Scientist: The target is the periplasmic protein CpxP from Vibrio.

Target sequence: MKRYLLPTILILSSANVFAEPAPVQPVAPKPFGLESITTEQQAKIEEIQIKLSSELSKEQDPKAAQGIEKQFEMLIKASSFDEVKAATLIKQAHAKQLKAQLAQLKAQHDVYNVLTAEQKTTLEKRQQEQLKQLKARQQASQ

Starting minibinder: SLEERVRGMSPEEVEEVLLSLLQRIQQGDPEAMSEFVQFTRAIRKSGDPEKEEVVYEAHNLFIFL

The predicted pose of the binder on its target:
Amino acid sequence: MKRYLLPTILILSSANVFAEPAPVQPVAPKPFGLESITTEQQAKIEEIQIKLSSELSKEQDPKAAQGIEKQFEMLIKASSFDEVKAATLIKQAHAKQLKAQLAQLKAQHDVYNVLTAEQKTTLEKRQQEQLKQLKARQQASQ
Amino acid sequence: SLEERVRGMSPEEVEEVLLSLLQRIQQGDPEAMSEFVQFTRAIRKSGDPEKEEVVYEAHNLFIFL
Repeated sequence: MKRYLLPTILILSSANVFAEPAPVQPVAPKPFGLESITTEQQAKIEEIQIKLSSELSKEQDPKAAQGIEKQFEMLIKASSFDEVKAATLIKQAHAKQLKAQLAQLKAQHDVYNVLTAEQKTTLEKRQQEQLKQLKARQQASQ
Repeated sequence: SLEERVRGMSPEEVEEVLLSLLQRIQQGDPEAMSEFVQFTRAIRKSGDPEKEEVVYEAHNLFIFL
């Protein structure tokens, strides 16, 4: 079964930022320029991410997934179409997807809100600048 | 150990691994999320500031994945 979600262009933009770290960049020893993530903030972020990993694992049940795939195959191969059973299986698949997507979105929200207001502002400025640099590189290479 | 592996990696290799893990995390892979936590923890313990900068940028990417 193929995944329904595709990576966004934002991941590719971020890859360009990491692919060419300037060795001469006057490396602030601190991420975000003026402020860095403290050891306490890092520990909170890790806790949120470990919880996400656990929640995503609960939604992965290979035996149940194989059972659902077999039931879809049986619906396709049947001499008549059982619409009620098909709708039930589709709802079950969507419910699992929804739980996983909610857990990930909540983790992203919780990690963002570990940051102070100043760190959030700095983060947004850095992302906008990186996006501008990516656009300039793409236009120059045309 | 993971820490020894990290010491042997360049910042570019660290970036490549972190970006691969973020892509798998976006697809909902719980093992990738666990590996990301373990890998970033090991890099922070190594104390290499260039690699730590890559790790902090990877966390920024996670927020808007």

Colleague: Every structure and binding effect here is computed; none is measured.

Scientist: Would the binder with Gln26→Met and Arg44→Ser be a stronger or a weaker candidate?

Colleague: Far weaker, by prediction. Binder Arg44, in helix 3, hydrogen-bonds to target Thr39 and rests against Gln42, while binder Gln26, in helix 2, only grazes target Ile11 and Gln104. Serine may be too short to stand in for arginine, but the variant has no reliable placement, and neither replacement can be singled out. The starting design remains the baseline.

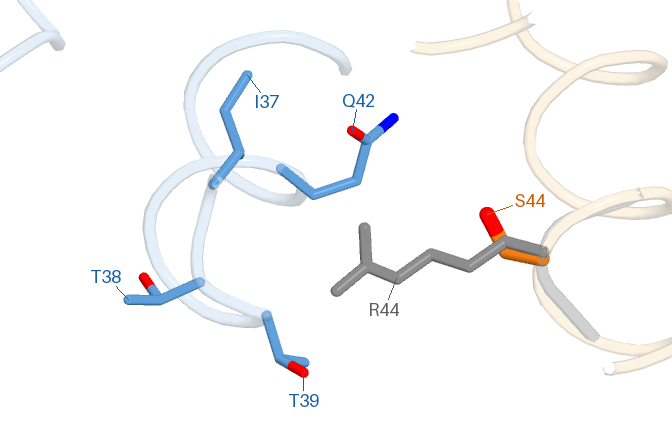
Binder Arg44→Ser laid onto the earlier pose, with the old side chain gray, the new one orange, and target Ile37, Thr38, Thr39 and Gln42 blue. Dashes in these pictures mark polar contacts in a single prediction; the discussion ignores those that don't recur across predictions.

Scientist: Do Pro30→Val and Glu57→Asp help or hurt?

Colleague: They hurt predicted binding badly. In helix 3, binder Pro30 makes a backbone hydrogen bond to target Ser53 and also touches Leu56, Ser57 and Gln60. In helix 4, binder Glu57 forms a salt bridge with target Arg126. Branched valine might fit poorly, or shorter aspartate might strain the bridge, but the modelled complex is too uncertain to tell.

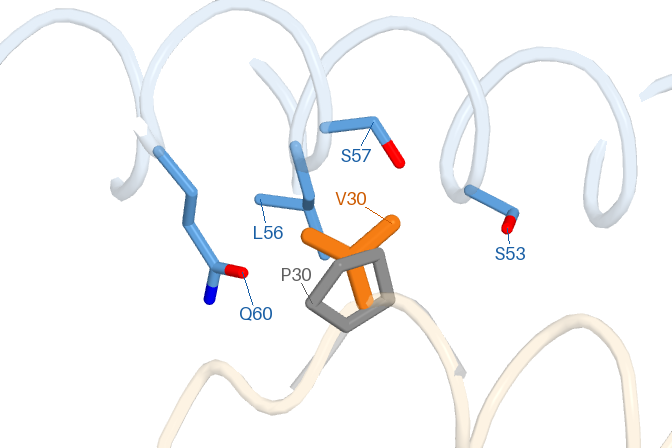
Binder Pro30→Val laid onto the earlier pose, with target Ser53, Leu56, Ser57 and Gln60.

Scientist: Leu19→Tyr with Phe62→Tyr: good idea or bad idea?

Colleague: Bad idea; predicted binding drops. Binder Leu19, in helix 2, has no consistent partner, whereas Phe62, in helix 4, nestles among target Gln49, Leu52, Ala107, Gln108 and Val111. Burying a tyrosine hydroxyl there could be costly, though with paired replacements and no trustworthy pose, that is a guess.

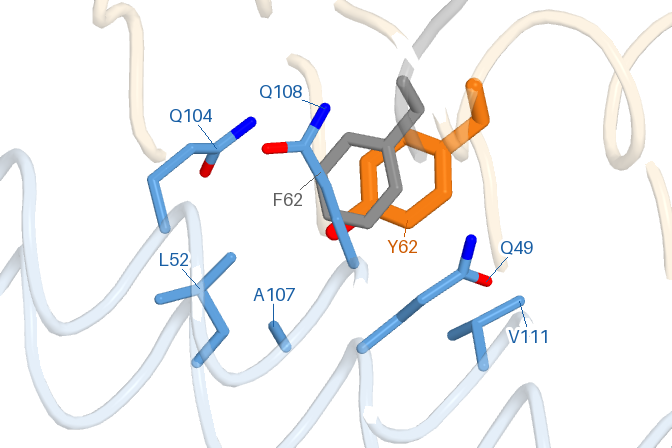
Binder Phe62→Tyr among target Gln49, Leu52, Ala107, Gln108 and Val111.

Scientist: Would Asn60→Ile make a stronger or a weaker candidate?

Colleague: Far stronger, the prediction says. Both side chains lie against target Leu123 from binder helix 4, but isoleucine offers that leucine a nonpolar surface in place of a polar amide, which probably explains the gain. The binder also shifts, bringing its His59 against target Ile45. Ile60 joins the baseline.

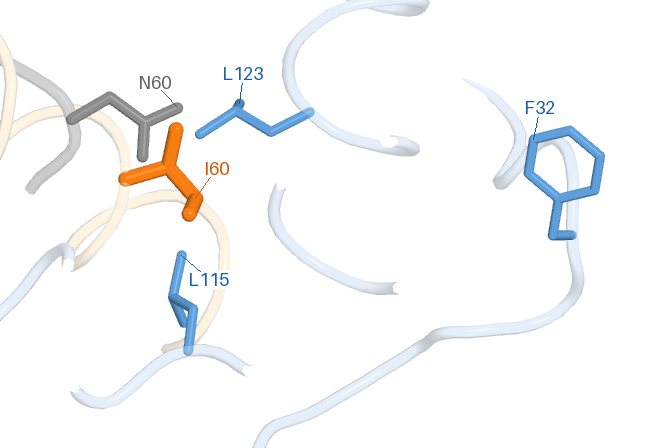
Binder Asn60→Ile with target Phe32, Leu115 and Leu123.

Scientist: On that baseline, does Arg44→His help or hurt?

Colleague: It is predicted to hurt. Histidine still touches target Gln42 and now hydrogen-bonds to it, but the bond to target Thr39 disappears. As the pose moves, binder Tyr56 also leaves target Ser36. A compact, mostly neutral ring seems a poor substitute for arginine's reach and charge, so Arg44 stays.

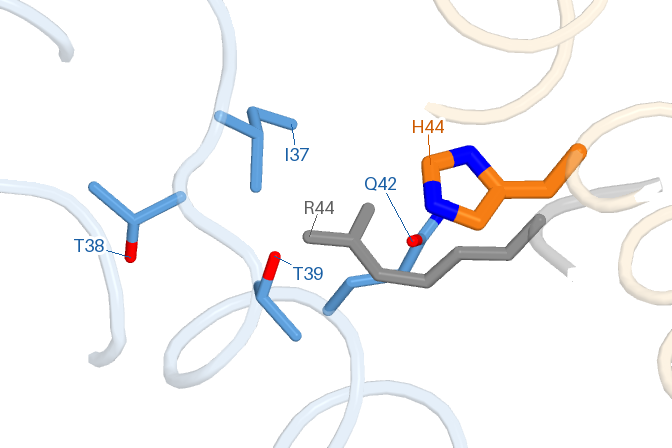
Binder Arg44→His with target Ile37, Thr38, Thr39 and Gln42.

Scientist: Is Arg44→Val with Ile63→Val a good idea or a bad one?

Colleague: A bad one; computed binding falls sharply. Binder Val44 loses target Thr39 and Gln42 and finds no lasting substitute. In helix 4, binder Val63 keeps the backbone hydrogen bond to target Gln108 and the contact with Tyr112, but trades Val111 for Leu123. In the altered pose, binder Glu57 bonds to target Gln130, and binder Tyr56 leaves target Ser36. Either shortened side chain could be responsible.

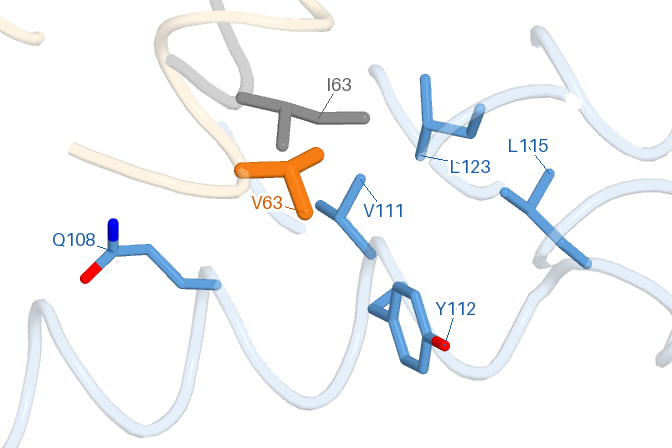
Binder Ile63→Val with target Gln108, Val111, Tyr112 and Leu123.

Scientist: Would the Met33→Thr variant be stronger or weaker?

Colleague: Much weaker, as modelled. Binder Met33 stretches from helix 3 across target Gln49, Leu52 and Ser53; threonine meets Leu52 and Leu56. The binder moves, and its Pro30 loses both the hydrogen bond to target Ser53 and the contact with Ser57. A short, branched side chain probably cannot cover the surface that flexible methionine does.

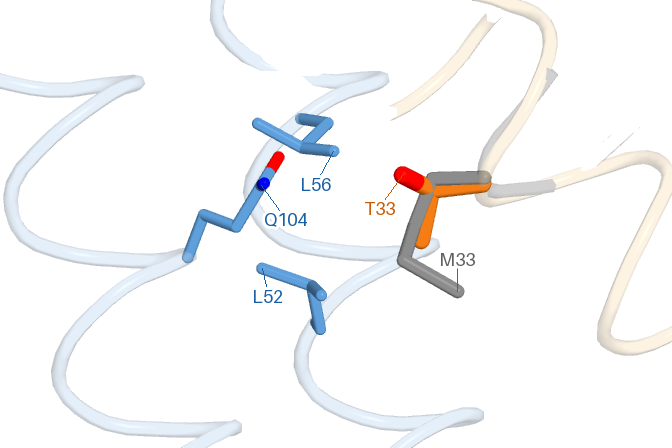
Binder Met33→Thr with target Leu52, Leu56 and Gln104, the old binder laid onto the new pose.

Scientist: Does Pro30→Leu help or hurt?

Colleague: It hurts predicted binding. Leucine still touches target Leu56 and Gln60, but leaves Ser57, and its backbone hydrogen bond switches from Ser53 to Gln60. Binder Met33 and Arg41 pick up target Leu56 and Ile50, respectively, while binder Phe62 loses target Gln49. The extra bulk seems to push the binder into a less favorable position.

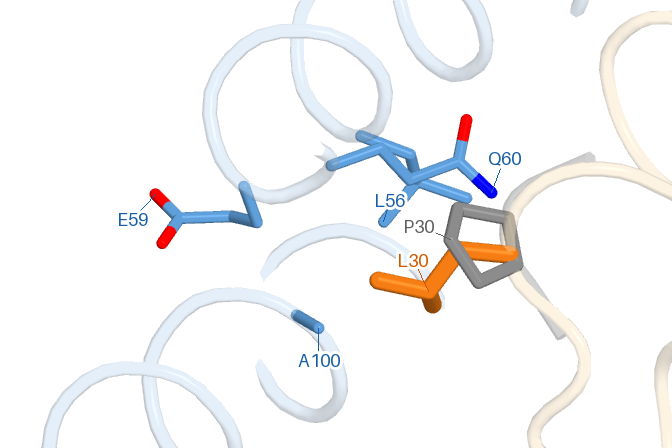
Binder Pro30→Leu with target Leu56, Glu59 and Gln60, the old binder laid onto the new pose.

Scientist: Arg44→Gln: good idea or bad idea for binding?

Colleague: Bad idea; expected affinity drops. Glutamine stays against target Gln42 but lacks the hydrogen bond to Thr39. A new bond from binder His59 to target Gln42 apparently does not compensate. As in the histidine round, polarity alone seems insufficient without arginine's length or charge.

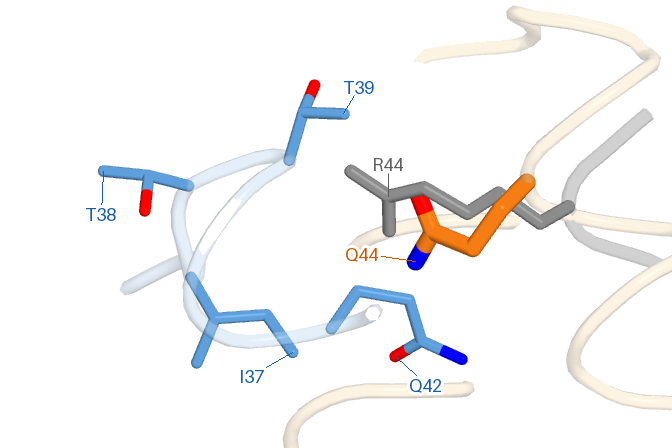
Binder Arg44→Gln with target Ile37, Thr38, Thr39 and Gln42.

Scientist: Would Ile63→Asn with Leu65→Met be stronger or weaker?

Colleague: Far weaker in the prediction, with no dependable pose. Binder Ile63 leans on target Val111 and Tyr112, while the binder's terminal Leu65 only brushes target Ser14, Gln104 and Gln108. A polar amide against that hydrophobic patch is a plausible problem, but this round does not separate the replacements. The baseline still carries only Asn60→Ile.

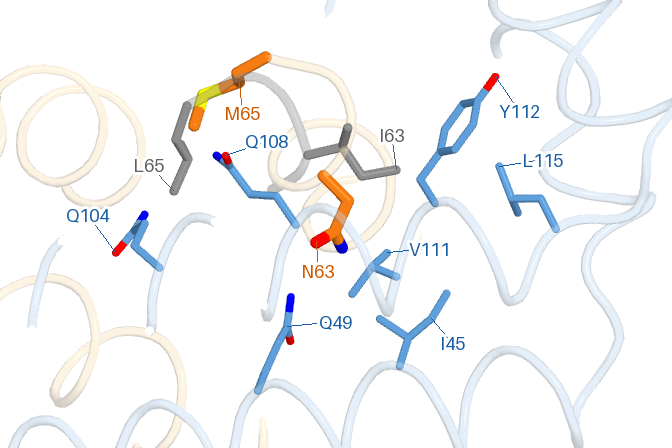
Binder Ile63→Asn and Leu65→Met with target Gln104, Gln108, Val111 and Tyr112.

Scientist: Does Pro30→Gly help or hurt?

Colleague: It helps, by prediction. Glycine keeps the backbone hydrogen bond to target Ser53 while giving up proline's contacts with Leu56, Ser57 and Gln60. The binder resettles: its Glu53 forms a salt bridge with target Arg126, its Tyr56 moves from target Ser36 and Ile37 to Gly33 and Arg126, and its Phe36 eases away from target Gln49. Removing bulk may allow a better overall fit, consistent with the leucine result. Gly30 enters the baseline.

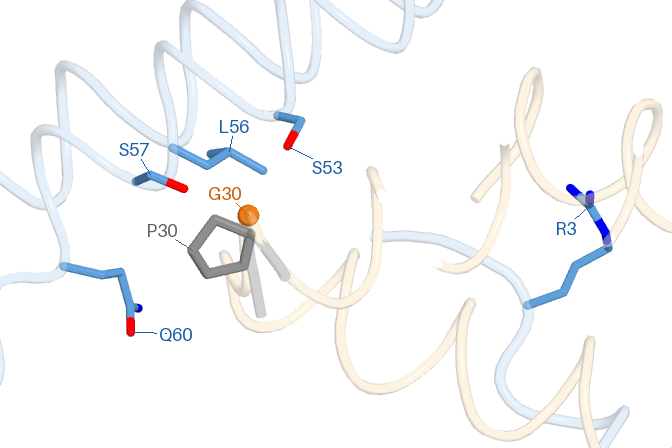
Binder Pro30→Gly with target Ser53, Leu56, Ser57 and Gln60.

Scientist: Phe36→Leu with Ile60→Asn: good idea or bad?

Colleague: Bad; predicted binding drops steeply, and no convincing pose emerges. Binder Phe36, in helix 3, now only skims target Gln49, but binder Ile60 touches target Leu123, Arg126, Gln127 and Gln130. Restoring asparagine undoes an earlier large gain, so it is the likelier cause, although Leu36 may contribute.

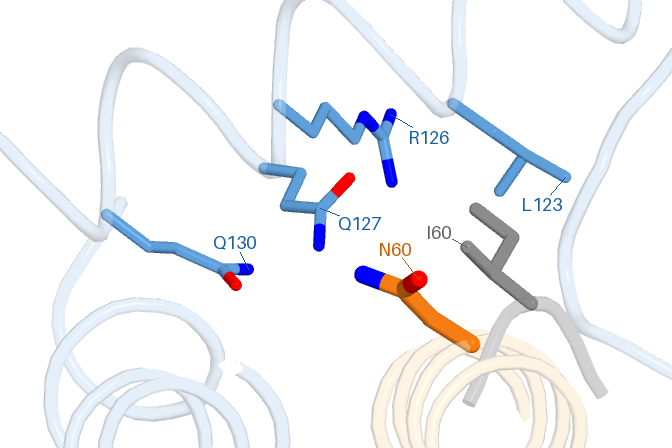
Binder Ile60→Asn with target Leu123, Arg126, Gln127 and Gln130.

Scientist: Would Met33→Asp give a stronger or a weaker candidate?

Colleague: A much weaker one, as computed. Aspartate still meets target Gln49, Leu52 and Ser53, and even adds a hydrogen bond to the Ser53 backbone. However, taking a charge out of water to sit beside leucine is probably expensive. The pose changes too: binder Glu53 and Tyr56 lose target Arg126, and Tyr56 swaps target Gly33 for Ile37. Met33 stays.

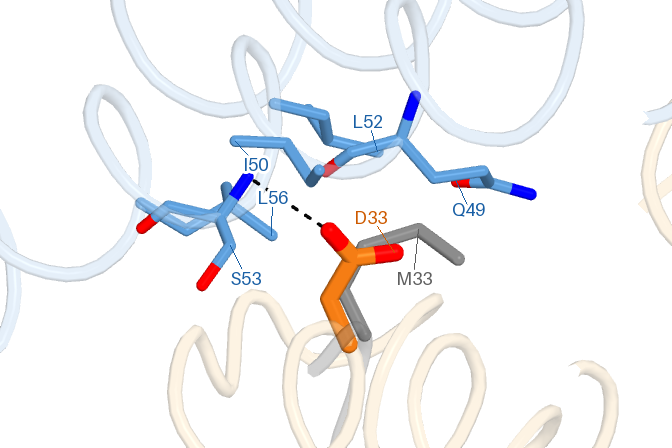
Binder Met33→Asp with target Gln49, Leu52 and Ser53.

Scientist: Does Phe64→Leu help or hurt?

Colleague: It hurts modelled binding. Binder Phe64, at the end of helix 4, spans target Tyr112, Leu123 and Gln127; leucine reaches only Gln127. With the accompanying shift, binder Ile60 loses target Gln127, though binder Glu15 gains target Leu5 and binder Leu19 gains target Leu5 and Thr8. The broad aromatic ring seems to bridge a gap that leucine cannot.

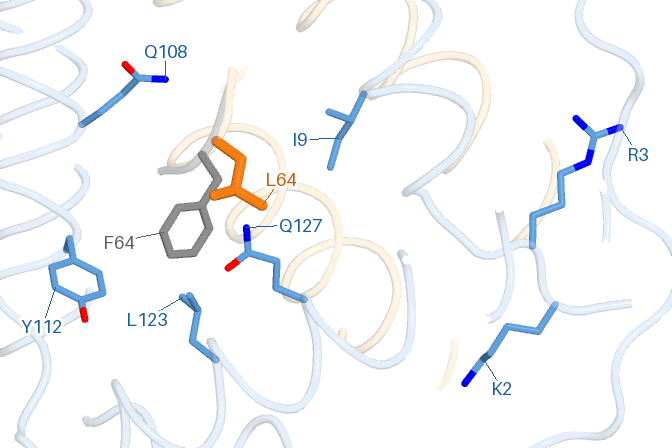
Binder Phe64→Leu with target Tyr112, Leu123 and Gln127.

Scientist: Are Leu19→Met and Asp29→Gln a good idea or a bad one?

Colleague: A bad one; predicted affinity falls. The local contacts do not explain it: binder position 19 has no regular partner either way, and loop position 29 just grazes target Leu56 and Gln60 in both versions. Farther off, binder Arg44 exchanges its salt bridge with target Glu46 for hydrogen bonds to Ile37 and Thr39, binder Phe36 regains target Gln49, and binder Glu53 and Tyr56 lose target Arg126.

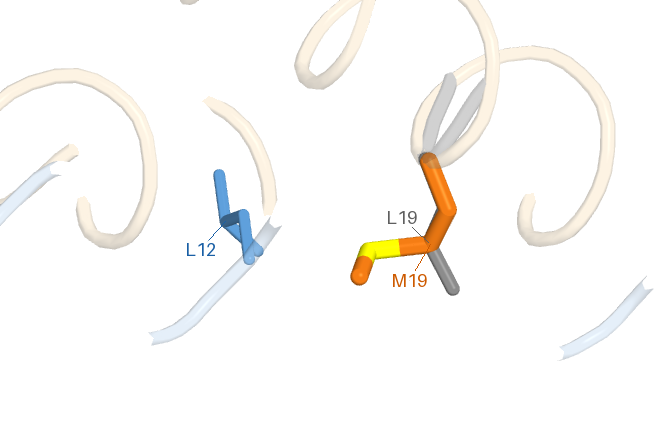
Binder Leu19→Met with target Leu12, the old binder laid onto the new pose.

Scientist: Would the Ile60→Phe variant be stronger or weaker?

Colleague: Weaker, the prediction suggests. Phenylalanine keeps target Leu123 but loses isoleucine's contacts with Arg126, Gln127 and Gln130. Binder Arg44 trades target Glu46 for the Ile37 backbone, and binder Tyr56 trades target Arg126 for Glu35. Both side chains are hydrophobic, so shape probably matters here as well. The baseline keeps Gly30 and Ile60.

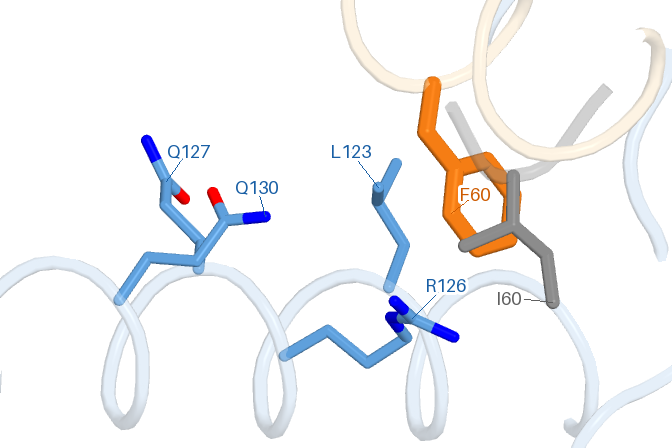
Binder Ile60→Phe with target Leu123, Arg126, Gln127 and Gln130.

Scientist: Do His59→Asp and Phe62→Trp help or hurt?

Colleague: They help predicted binding. Binder His59, in helix 4, has only glancing contact with target Ile45 and Gln49, whereas Asp59 rests on target Phe32 and hydrogen-bonds to its backbone. Binder Trp62 keeps phenylalanine's contacts with target Gln49, Ala107, Gln108 and Val111, including the backbone bond to Gln108, but loses Leu52.

The binder shifts, so its Arg44, Leu61 and Ile63 gain target Lys30, Gln130 and Phe32, respectively. Its Glu53 and Glu57 lose their salt bridges to target Arg126, and its Ile60 leaves target Leu123. Aspartate may secure the target's loop while tryptophan fills the aromatic site, but neither is tested alone. Both are kept.

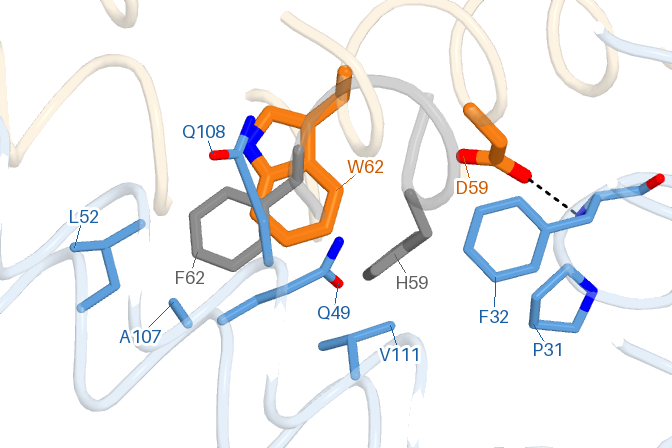
Binder His59→Asp and Phe62→Trp with target Phe32, Gln49, Ala107, Gln108 and Val111.

Scientist: Which design is best overall?

Colleague: The one carrying Pro30→Gly, His59→Asp, Asn60→Ile and Phe62→Trp. It is predicted to bind far better than the start, with a confidently modelled interface.

Its sequence: SLEERVRGMSPEEVEEVLLSLLQRIQQGDGEAMSEFVQFTRAIRKSGDPEKEEVVYEADILWIFL

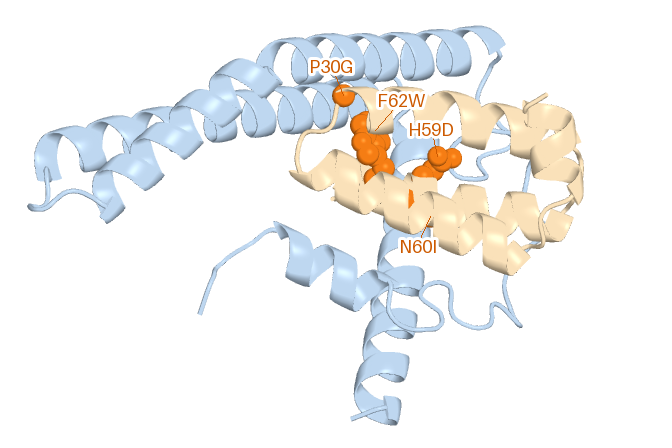
The whole final complex, with the target pale blue, the binder pale orange, and side chains that differ from the start as orange spheres.

Scientist: What does this target want from a binder?

Colleague: The predictions favor a largely hydrophobic end to binder helix 4. That means isoleucine at 60 against target Gln127 and Gln130, an aromatic ring at 62 beside target Ala107 and Val111, and phenylalanine at 64 across target Tyr112, Leu123 and Gln127. Binder Trp62 is favored together with Asp59, which meets target Phe32. Binder Ile63 also looks worth keeping, though it changes only in paired replacements.

In binder helix 3, they favor glycine at 30, bonded through its backbone to target Ser53, methionine at 33 across target Gln49, Leu52 and Ser53, and long, positive arginine at 44, which ends up paired with target Glu46.

They disfavor bulk at binder position 30, short polar or charged residues at 33, shorter substitutes at 44, asparagine or phenylalanine at 60, and leucine at 64. An added hydrogen bond does not by itself improve predicted binding; the side chain also has to suit the surface it covers.